# A helical minibinder against a YchJ-like NTF2-like domain

A tyrosine on one strand of this bacterial YchJ-like middle NTF2-like domain-containing protein lies beside a nonpolar patch of helix, with arginines on either flank. A 65-residue minibinder was modelled against that surface. Every structure and outcome here was predicted, and none rests on a binding measurement.

Target sequence: MSGQRRAGTAEALMRSRFTAFALGDRDHLLASWHPRTRPESLDLDDGLQWYRLDVEEISGGSPFDTTGEVTFTAYYRTGAARGTLHECSRFERYDGRWVYVDGVVS

Starting binder sequence: QRSKYDEAQEAFIMAYFDVKDEYKKFKKNSGDKKAAKAFKKALKAFRKALIEFKESMEAFGILSQ

Predicted structure:
């Protein structure tokens, strides 16, 4: 589901990657990561349940762009506690597809 | 404020977590009819949330790019 079709925009990729984080779809996350920045391994057993994504700003990332940025707030819970992550994620075209490069957490 | 896509995505993810939780209870209490019924109910709710999420993705245009 989360990785069955190529994303046409950086936003679409970002949203698919959030679902992959929530569901623990490690294969989709690694496959959609730029090789230059891809981690050697990805540990998703951190006790966080990601449940909501609010996309706040999009720069570039259209079907005709080669780069894009998506700024968002992601919501998680761990036991009884709740928290957020605010990030500006960068995306690039790589080998004809959108991939995640890195992000600035604030 | 929040789009239909955002709401459907959250609902789908929460239903997924509910299925996982009810499955664990069902497996831990093998033969418990209440646990089996709760798991079946959660699975039905998850399937509905999945359909609605897929419909919201098509309407949003994310998968058609």

The binder's first helix ran from target Arg15, past that tyrosine, Tyr51, toward target Gln49. Its second helix and tail lay near the target's N-terminal region. Each variant was made from, and judged against, the working design, meaning the best binder up to that point.

## The first helix and the patch beside target Tyr51

The first variant combined Tyr5 to Phe, Met14 to Asp and Ile62 to Leu, and came out far behind in the prediction. The original side chains had rested against target Arg15, Tyr51 with Arg77, and Ala12, respectively. The mutant could not be placed reliably on the target, so no single mutation could be blamed.

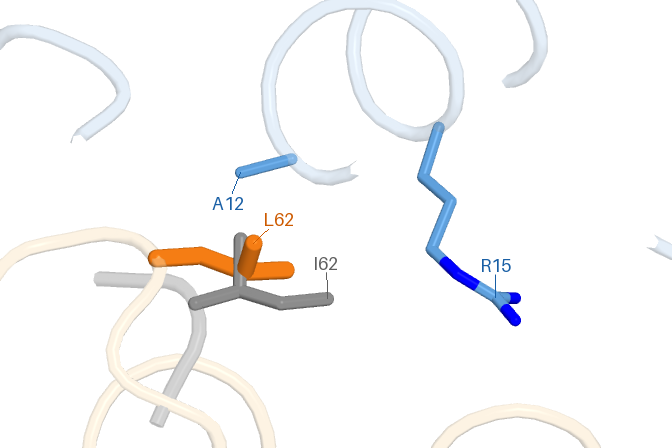
Ile62 to Leu near target Ala12 and Arg15, with the old side chain gray, the new one orange and target residues blue. Only one of the repeated predictions is pictured each time, with dashes for its possible hydrogen bonds; the text follows the consensus of the predictions, so the two can differ.

Ile13 to Leu was predicted to be strongly beneficial and entered the working design. Both isomers sat against target Phe18, Ala22 and Tyr51, but binder Asp18 and Asp21 now formed salt bridges with target Arg77, and Asp21 hydrogen-bonded to target Gln49. Binder Gln9 and Tyr16 gave up hydrogen bonds to the target backbone. Leucine branches farther from the main chain, which may have let the helix settle differently.

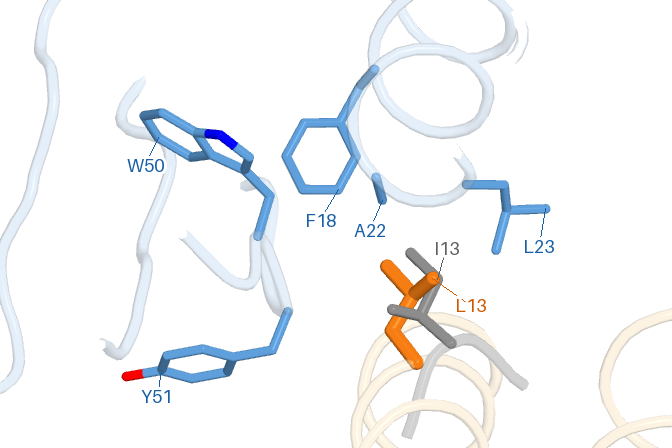
Ile13 to Leu among target Phe18, Ala22, Leu23, Trp50 and Tyr51.

With Leu13 to Asn, Tyr16 to Glu and Asp21 to Asn, the design was expected to be a much weaker binder. No dependable binding mode emerged. Polar groups had replaced side chains covering the nonpolar patch and target Leu23, and a charge paired with target Arg77 was gone. Any of these could have contributed.

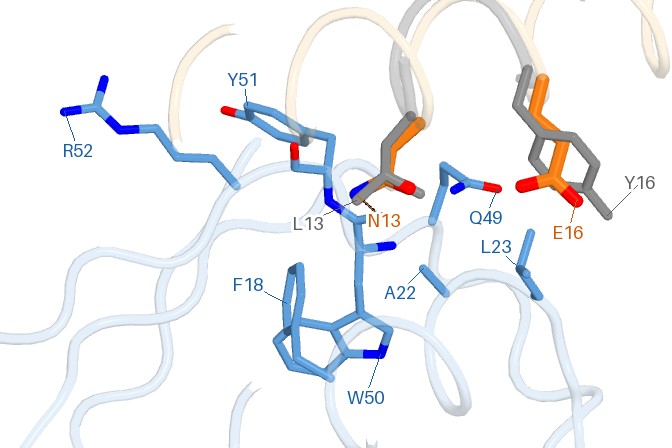
Leu13 to Asn and Tyr16 to Glu near target Phe18, Ala22, Leu23 and Tyr51.

Phe17 to Leu was predicted to be deleterious. The ring had spanned target Ala22, Gln49 and Trp50, whereas leucine met Gln49 and Arg77. Binder Asp18 also lost its salt bridge, and Asp21 its hydrogen bond to target Gln49.

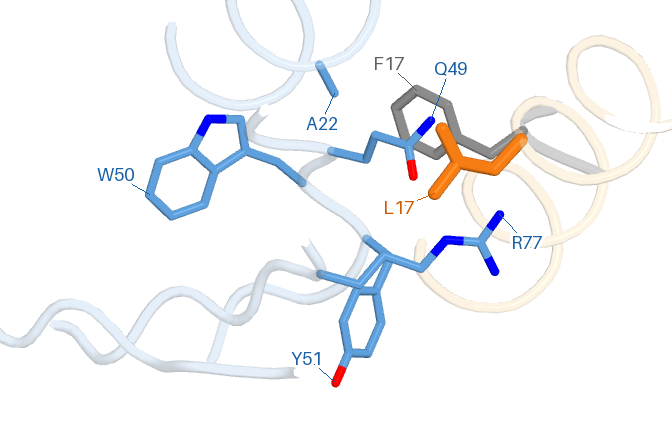
Phe17 to Leu beside target Ala22, Gln49, Trp50 and Arg77.

## The binder's tail and the area around target Arg15

Leu63 to Pro came out ahead in the prediction and was carried forward. Leucine had found no lasting partner, but proline lay against target Ala7. Binder Phe53, Ile62 and Gln65 also gained contacts with target Thr19, Ser16 and His28, respectively. Proline's ring restricts the backbone and may have held the tail in a shape suited to this surface.

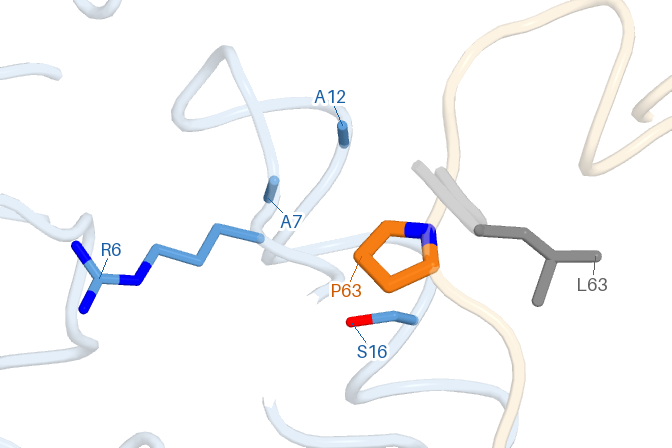
Leu63 to Pro near target Arg6, Ala7, Ala12 and Ser16, with the old binder superimposed on the new pose.

Next door, Ser64 to Pro was predicted to be neutral. Serine had made no persistent contact, and proline only grazed target Gln4, while binder Glu10 slipped off target Tyr51. There was apparently little to gain from stiffening this position.

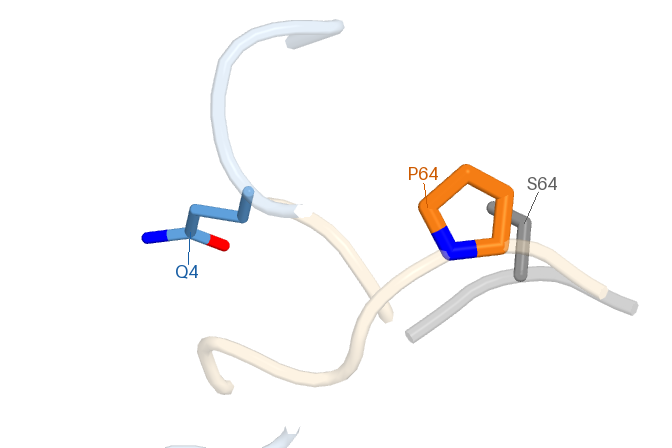
Ser64 to Pro beside target Gln4.

Asp6 to Gln came out level in the prediction. The salt bridge with target Arg15 gave way to glancing contacts with Arg15, Leu53 and Asp54. Binder Arg2 meanwhile left target Arg52 and paired with target Glu11, a possible compensation, although it now lay near the like charge of Arg15.

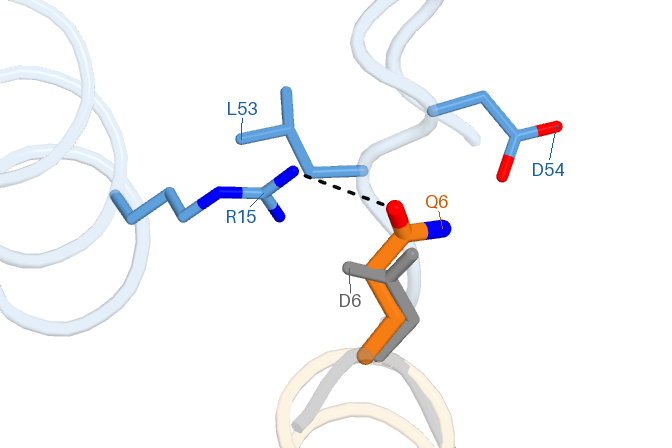
Asp6 to Gln near target Arg15, Leu53 and Asp54.

## The central patch and its rim

Phe17 to Tyr, Phe60 to Leu and Pro63 to Val together were predicted to be strongly deleterious. The tyrosine hydrogen-bonded to the backbone of target Ala22 and Trp50, but binder Asp21 lost its links to target Gln49 and Arg77. Valine gave up proline's contact with target Ala7 and merely brushed Gln4, while neither residue at binder position 60 engaged the target. The new hydrogen bonds evidently did not offset the other changes.

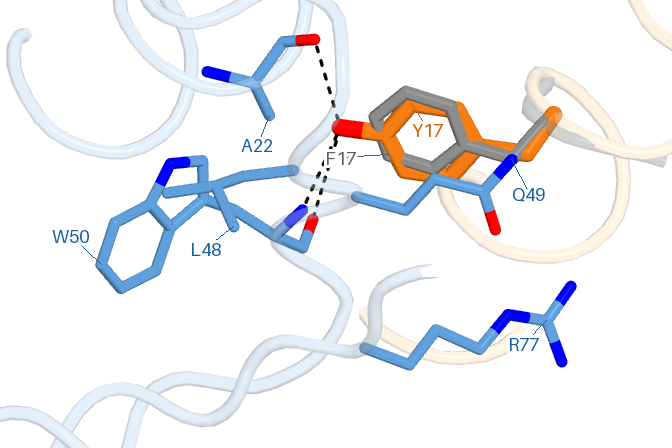
Phe17 to Tyr among target Ala22, Gln49, Trp50 and Arg77.

A variant carrying Leu13 to Ile, Met57 to Asp and Pro63 to Leu fell far behind in the prediction. The binder shifted on the target, and although its Asp57 gained a salt bridge with target Arg5, position 63 let go of target Ala7. Binder Phe17, Asp18 and Asp21 parted from target Ala22, Arg77 and Gln49, respectively.

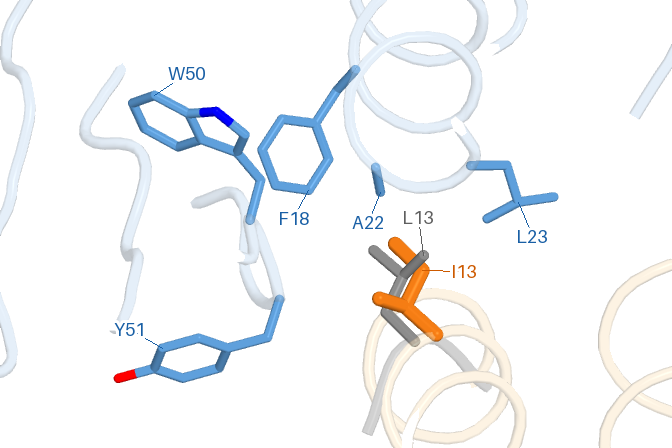
Leu13 to Ile, from the combined variant, with target Phe18, Ala22 and Tyr51.

Leu13 to Ile alone was expected to give a much weaker binder. Isoleucine still touched target Phe18, Ala22 and Tyr51, and binder Tyr16 regained its hydrogen bond to the target backbone, but Asp18 and Asp21 lost their polar links. This mirrored the earlier swap, suggesting that side-chain shape here governed how the helix lay a turn or two away.

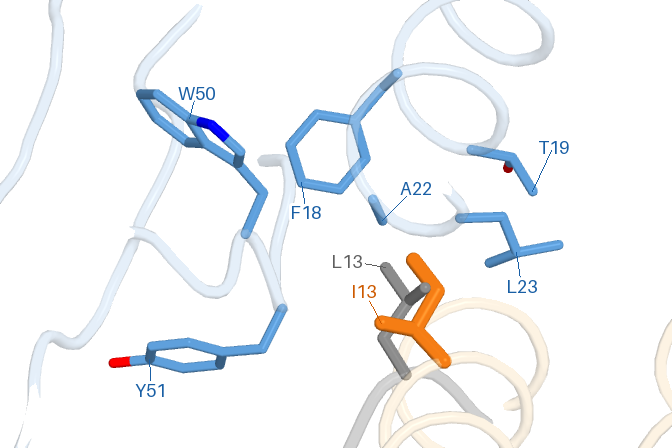
Leu13 to Ile among target Phe18, Thr19, Ala22 and Tyr51.

The prediction for Asp6 to Val was neutral. Valine could not pair with target Arg15 and only skimmed the surface, but salt bridges appeared between binder Arg2 and target Glu11 and between binder Glu10 and target Arg52. As with glutamine, this charged edge seemed able to trade partners.

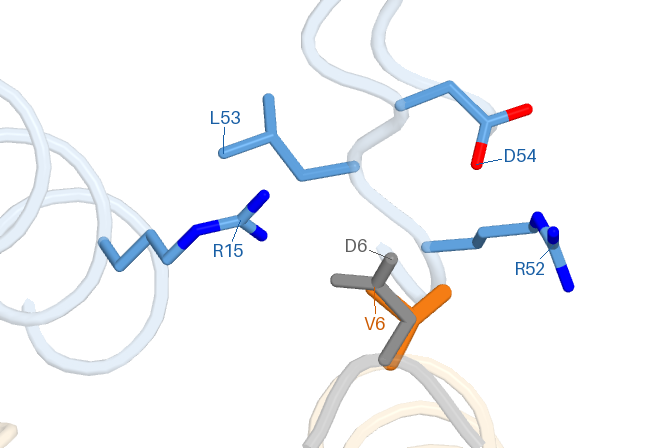
Asp6 to Val near target Arg15, Arg52, Leu53 and Asp54.

Phe17 to Ile was expected to bind about as well as the working design. Isoleucine kept only target Gln49 among the ring's partners. Binder Met14 and Asp18 lost target Arg77, and Asp21 lost its hydrogen bond to Gln49. The losses resembled those with leucine, so the contacts did not explain why isoleucine was tolerated.

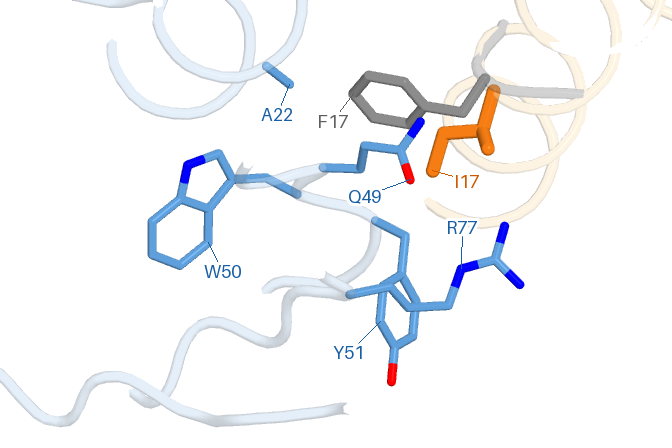
Phe17 to Ile beside target Ala22, Gln49, Trp50 and Arg77.

Combining Glu10 to Trp, Phe12 to Met and Asp21 to Met put the design behind in the prediction. Glutamate had lain along target Tyr51 and Arg52, yet the larger tryptophan scarcely reached Tyr51. Binder Met12 had a looser hold on target Leu23 than the ring it replaced, and Met21 offered no charge for target Arg77. Their separate costs could not be resolved.

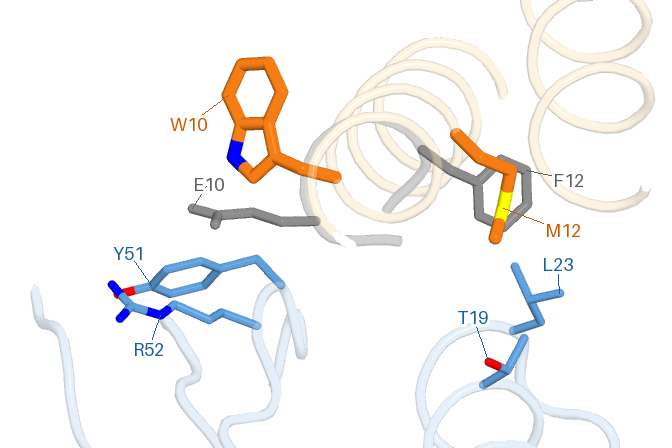
Phe12 to Met and Glu10 to Trp with target Thr19, Leu23, Tyr51 and Arg52.

Tyr16 to Phe was predicted to be neutral. Either ring leaned on target Leu23 and no other contact changed, which suggested that the hydroxyl added little.

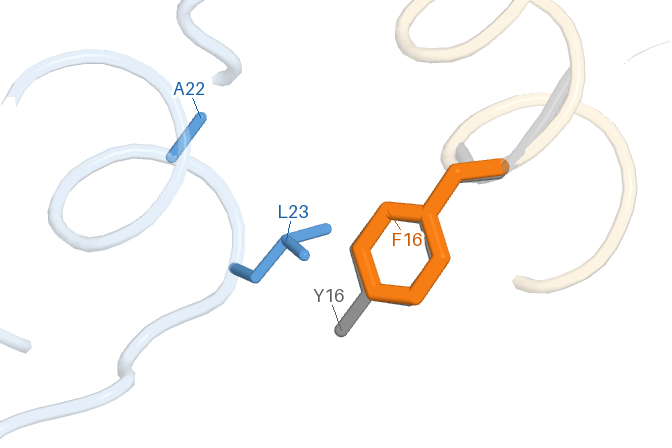
Tyr16 to Phe beside target Ala22 and Leu23.

For Leu13 to Glu, the expectation was a much weaker binder. Glutamate stayed by target Ala22 and hydrogen-bonded to Thr19, but abandoned Phe18 and Tyr51. Binder Gln9 lost its own bond to that threonine, and binder Asp18 and Asp21 lost polar contacts too. A carboxylate was probably a poor match for a site lined with aromatic rings.

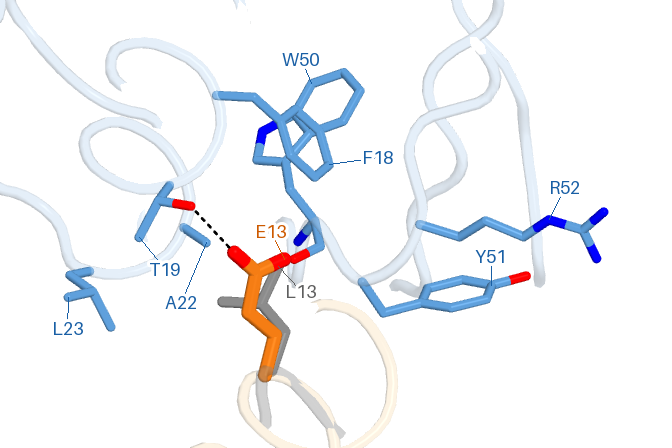
Leu13 to Glu among target Phe18, Thr19, Ala22 and Tyr51.

## The second helix and the tail

Met14 to Leu, Met57 to Glu and Ile62 to Val were jointly predicted to be beneficial, and all three joined the working design. Binder Leu14 kept target Tyr51 but not Arg77, and Val62 kept target Arg15 and Ser16 but not Ala12. Position 57 had no regular partner before or after. The contacts therefore did not account for the gain, and no one mutation could be credited.

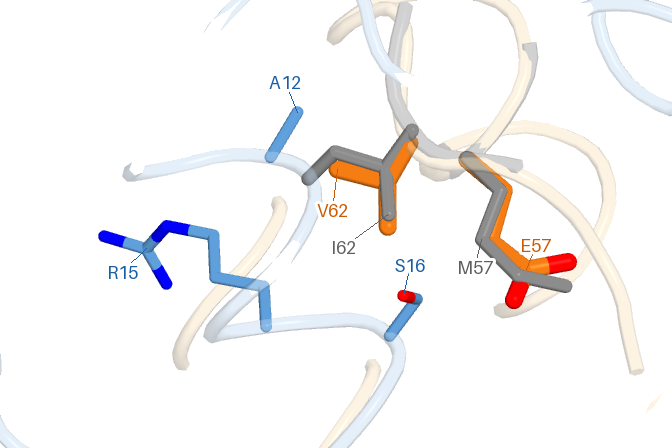
Ile62 to Val and Met57 to Glu with target Ala12, Arg15 and Ser16.

Glu58 to Asp left the prediction essentially unchanged. Where glutamate had been free of the target, aspartate formed a salt bridge with its Arg5. Binder Gln9 also bonded to the backbone of target Arg15, and Val62 reached target Ala12. An ion pair with a loop near the chain's end may be too exposed to add much.

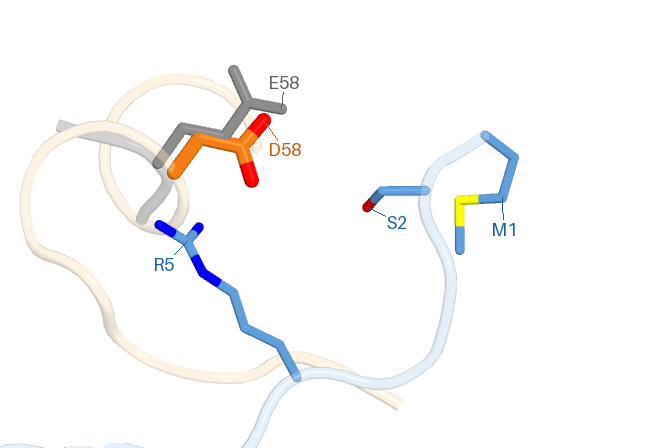
Glu58 to Asp near target Met1, Ser2 and Arg5.

Changing Pro63 to Leu was expected to yield a weaker binder. Proline by now nestled against target Ala7, Ala12 and Ser16, and leucine held none of them. Binder Phe53 and Val62 also came away from target Thr19 and Ser16, respectively, consistent with proline organizing its neighbourhood.

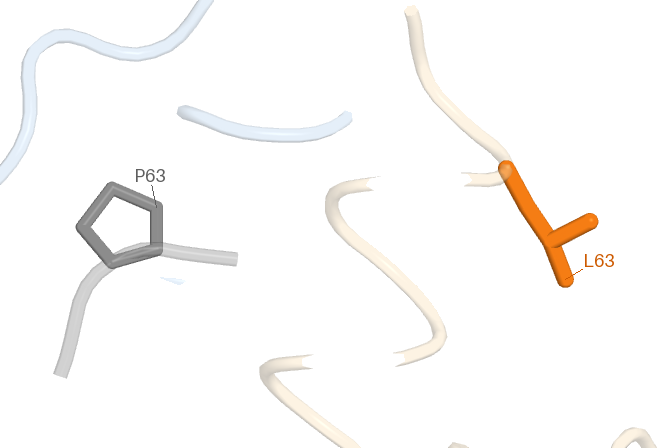
Pro63 to Leu, with the old binder superimposed on the new pose and no target residue near enough to draw.

## The strand face at target Tyr51 and Arg52

Glu10 to Trp, Tyr16 to Ile and Asp18 to Glu came out far behind in the prediction. Tryptophan preserved the contacts with target Tyr51 and Arg52, though without a charge to complement the arginine. Isoleucine hardly reached target Leu23, and binder Glu18, despite keeping the charge, lost the salt bridge with target Arg77. Any or all of these may have been responsible.

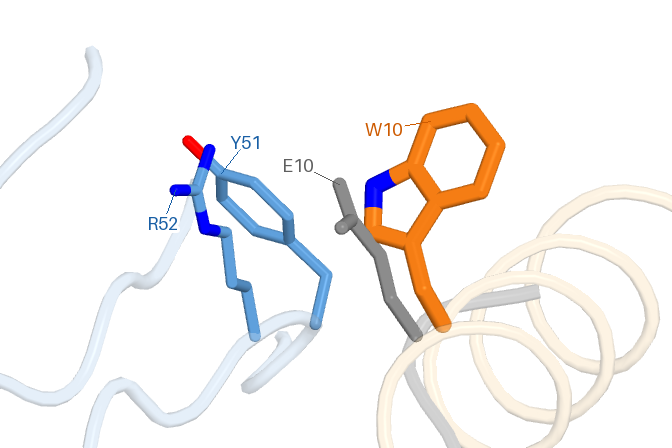
Glu10 to Trp beside target Tyr51 and Arg52.

## The whole interface

The best design overall carried Ile13 to Leu, Met14 to Leu, Met57 to Glu, Ile62 to Val and Leu63 to Pro. It was expected to be a much stronger binder than the starting design, and its interface was modelled with confidence.

Final binder sequence: QRSKYDEAQEAFLLAYFDVKDEYKKFKKNSGDKKAAKAFKKALKAFRKALIEFKESEEAFGVPSQ

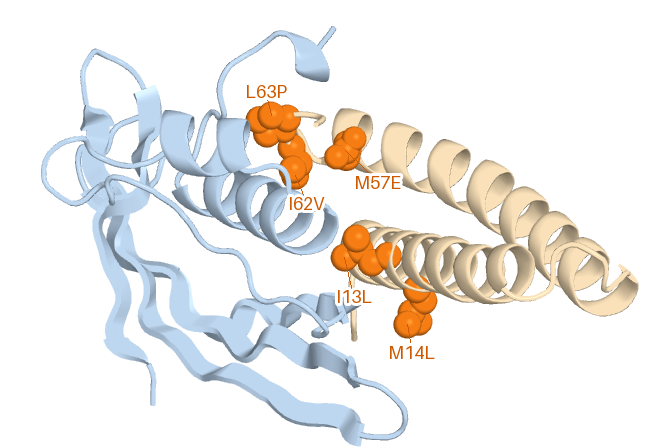
The final complex, with the target pale blue, the binder pale orange and the side chains that differ from the start as orange spheres.

The predictions favored, above all, leucine at binder position 13 against target Phe18, Ala22 and Tyr51, where both a charged residue and the β-branched isomer were costly. They also favored proline at position 63, against target Ala7, Ala12 and Ser16.

Around these anchors, the favored design kept rings at positions 12 and 16 over target Leu23, Glu10 along target Tyr51 and Arg52, and aspartates at 18 and 21 facing target Arg77. Support for those choices came mainly from combined mutations, and the Asp18 salt bridge could be lost without penalty. Binder position 16 accepted tyrosine or phenylalanine, position 17 accepted phenylalanine or isoleucine but fared worse with leucine, and position 6 did not need its charge.

The predictions argued against putting polar groups on the central patch or trusting a swap merely because it looked conservative. Extra salt bridges to target Arg5 brought no evident reward. What they favored was a precisely shaped nonpolar centre, acidic side chains toward target Arg77, and a tail held close to the target.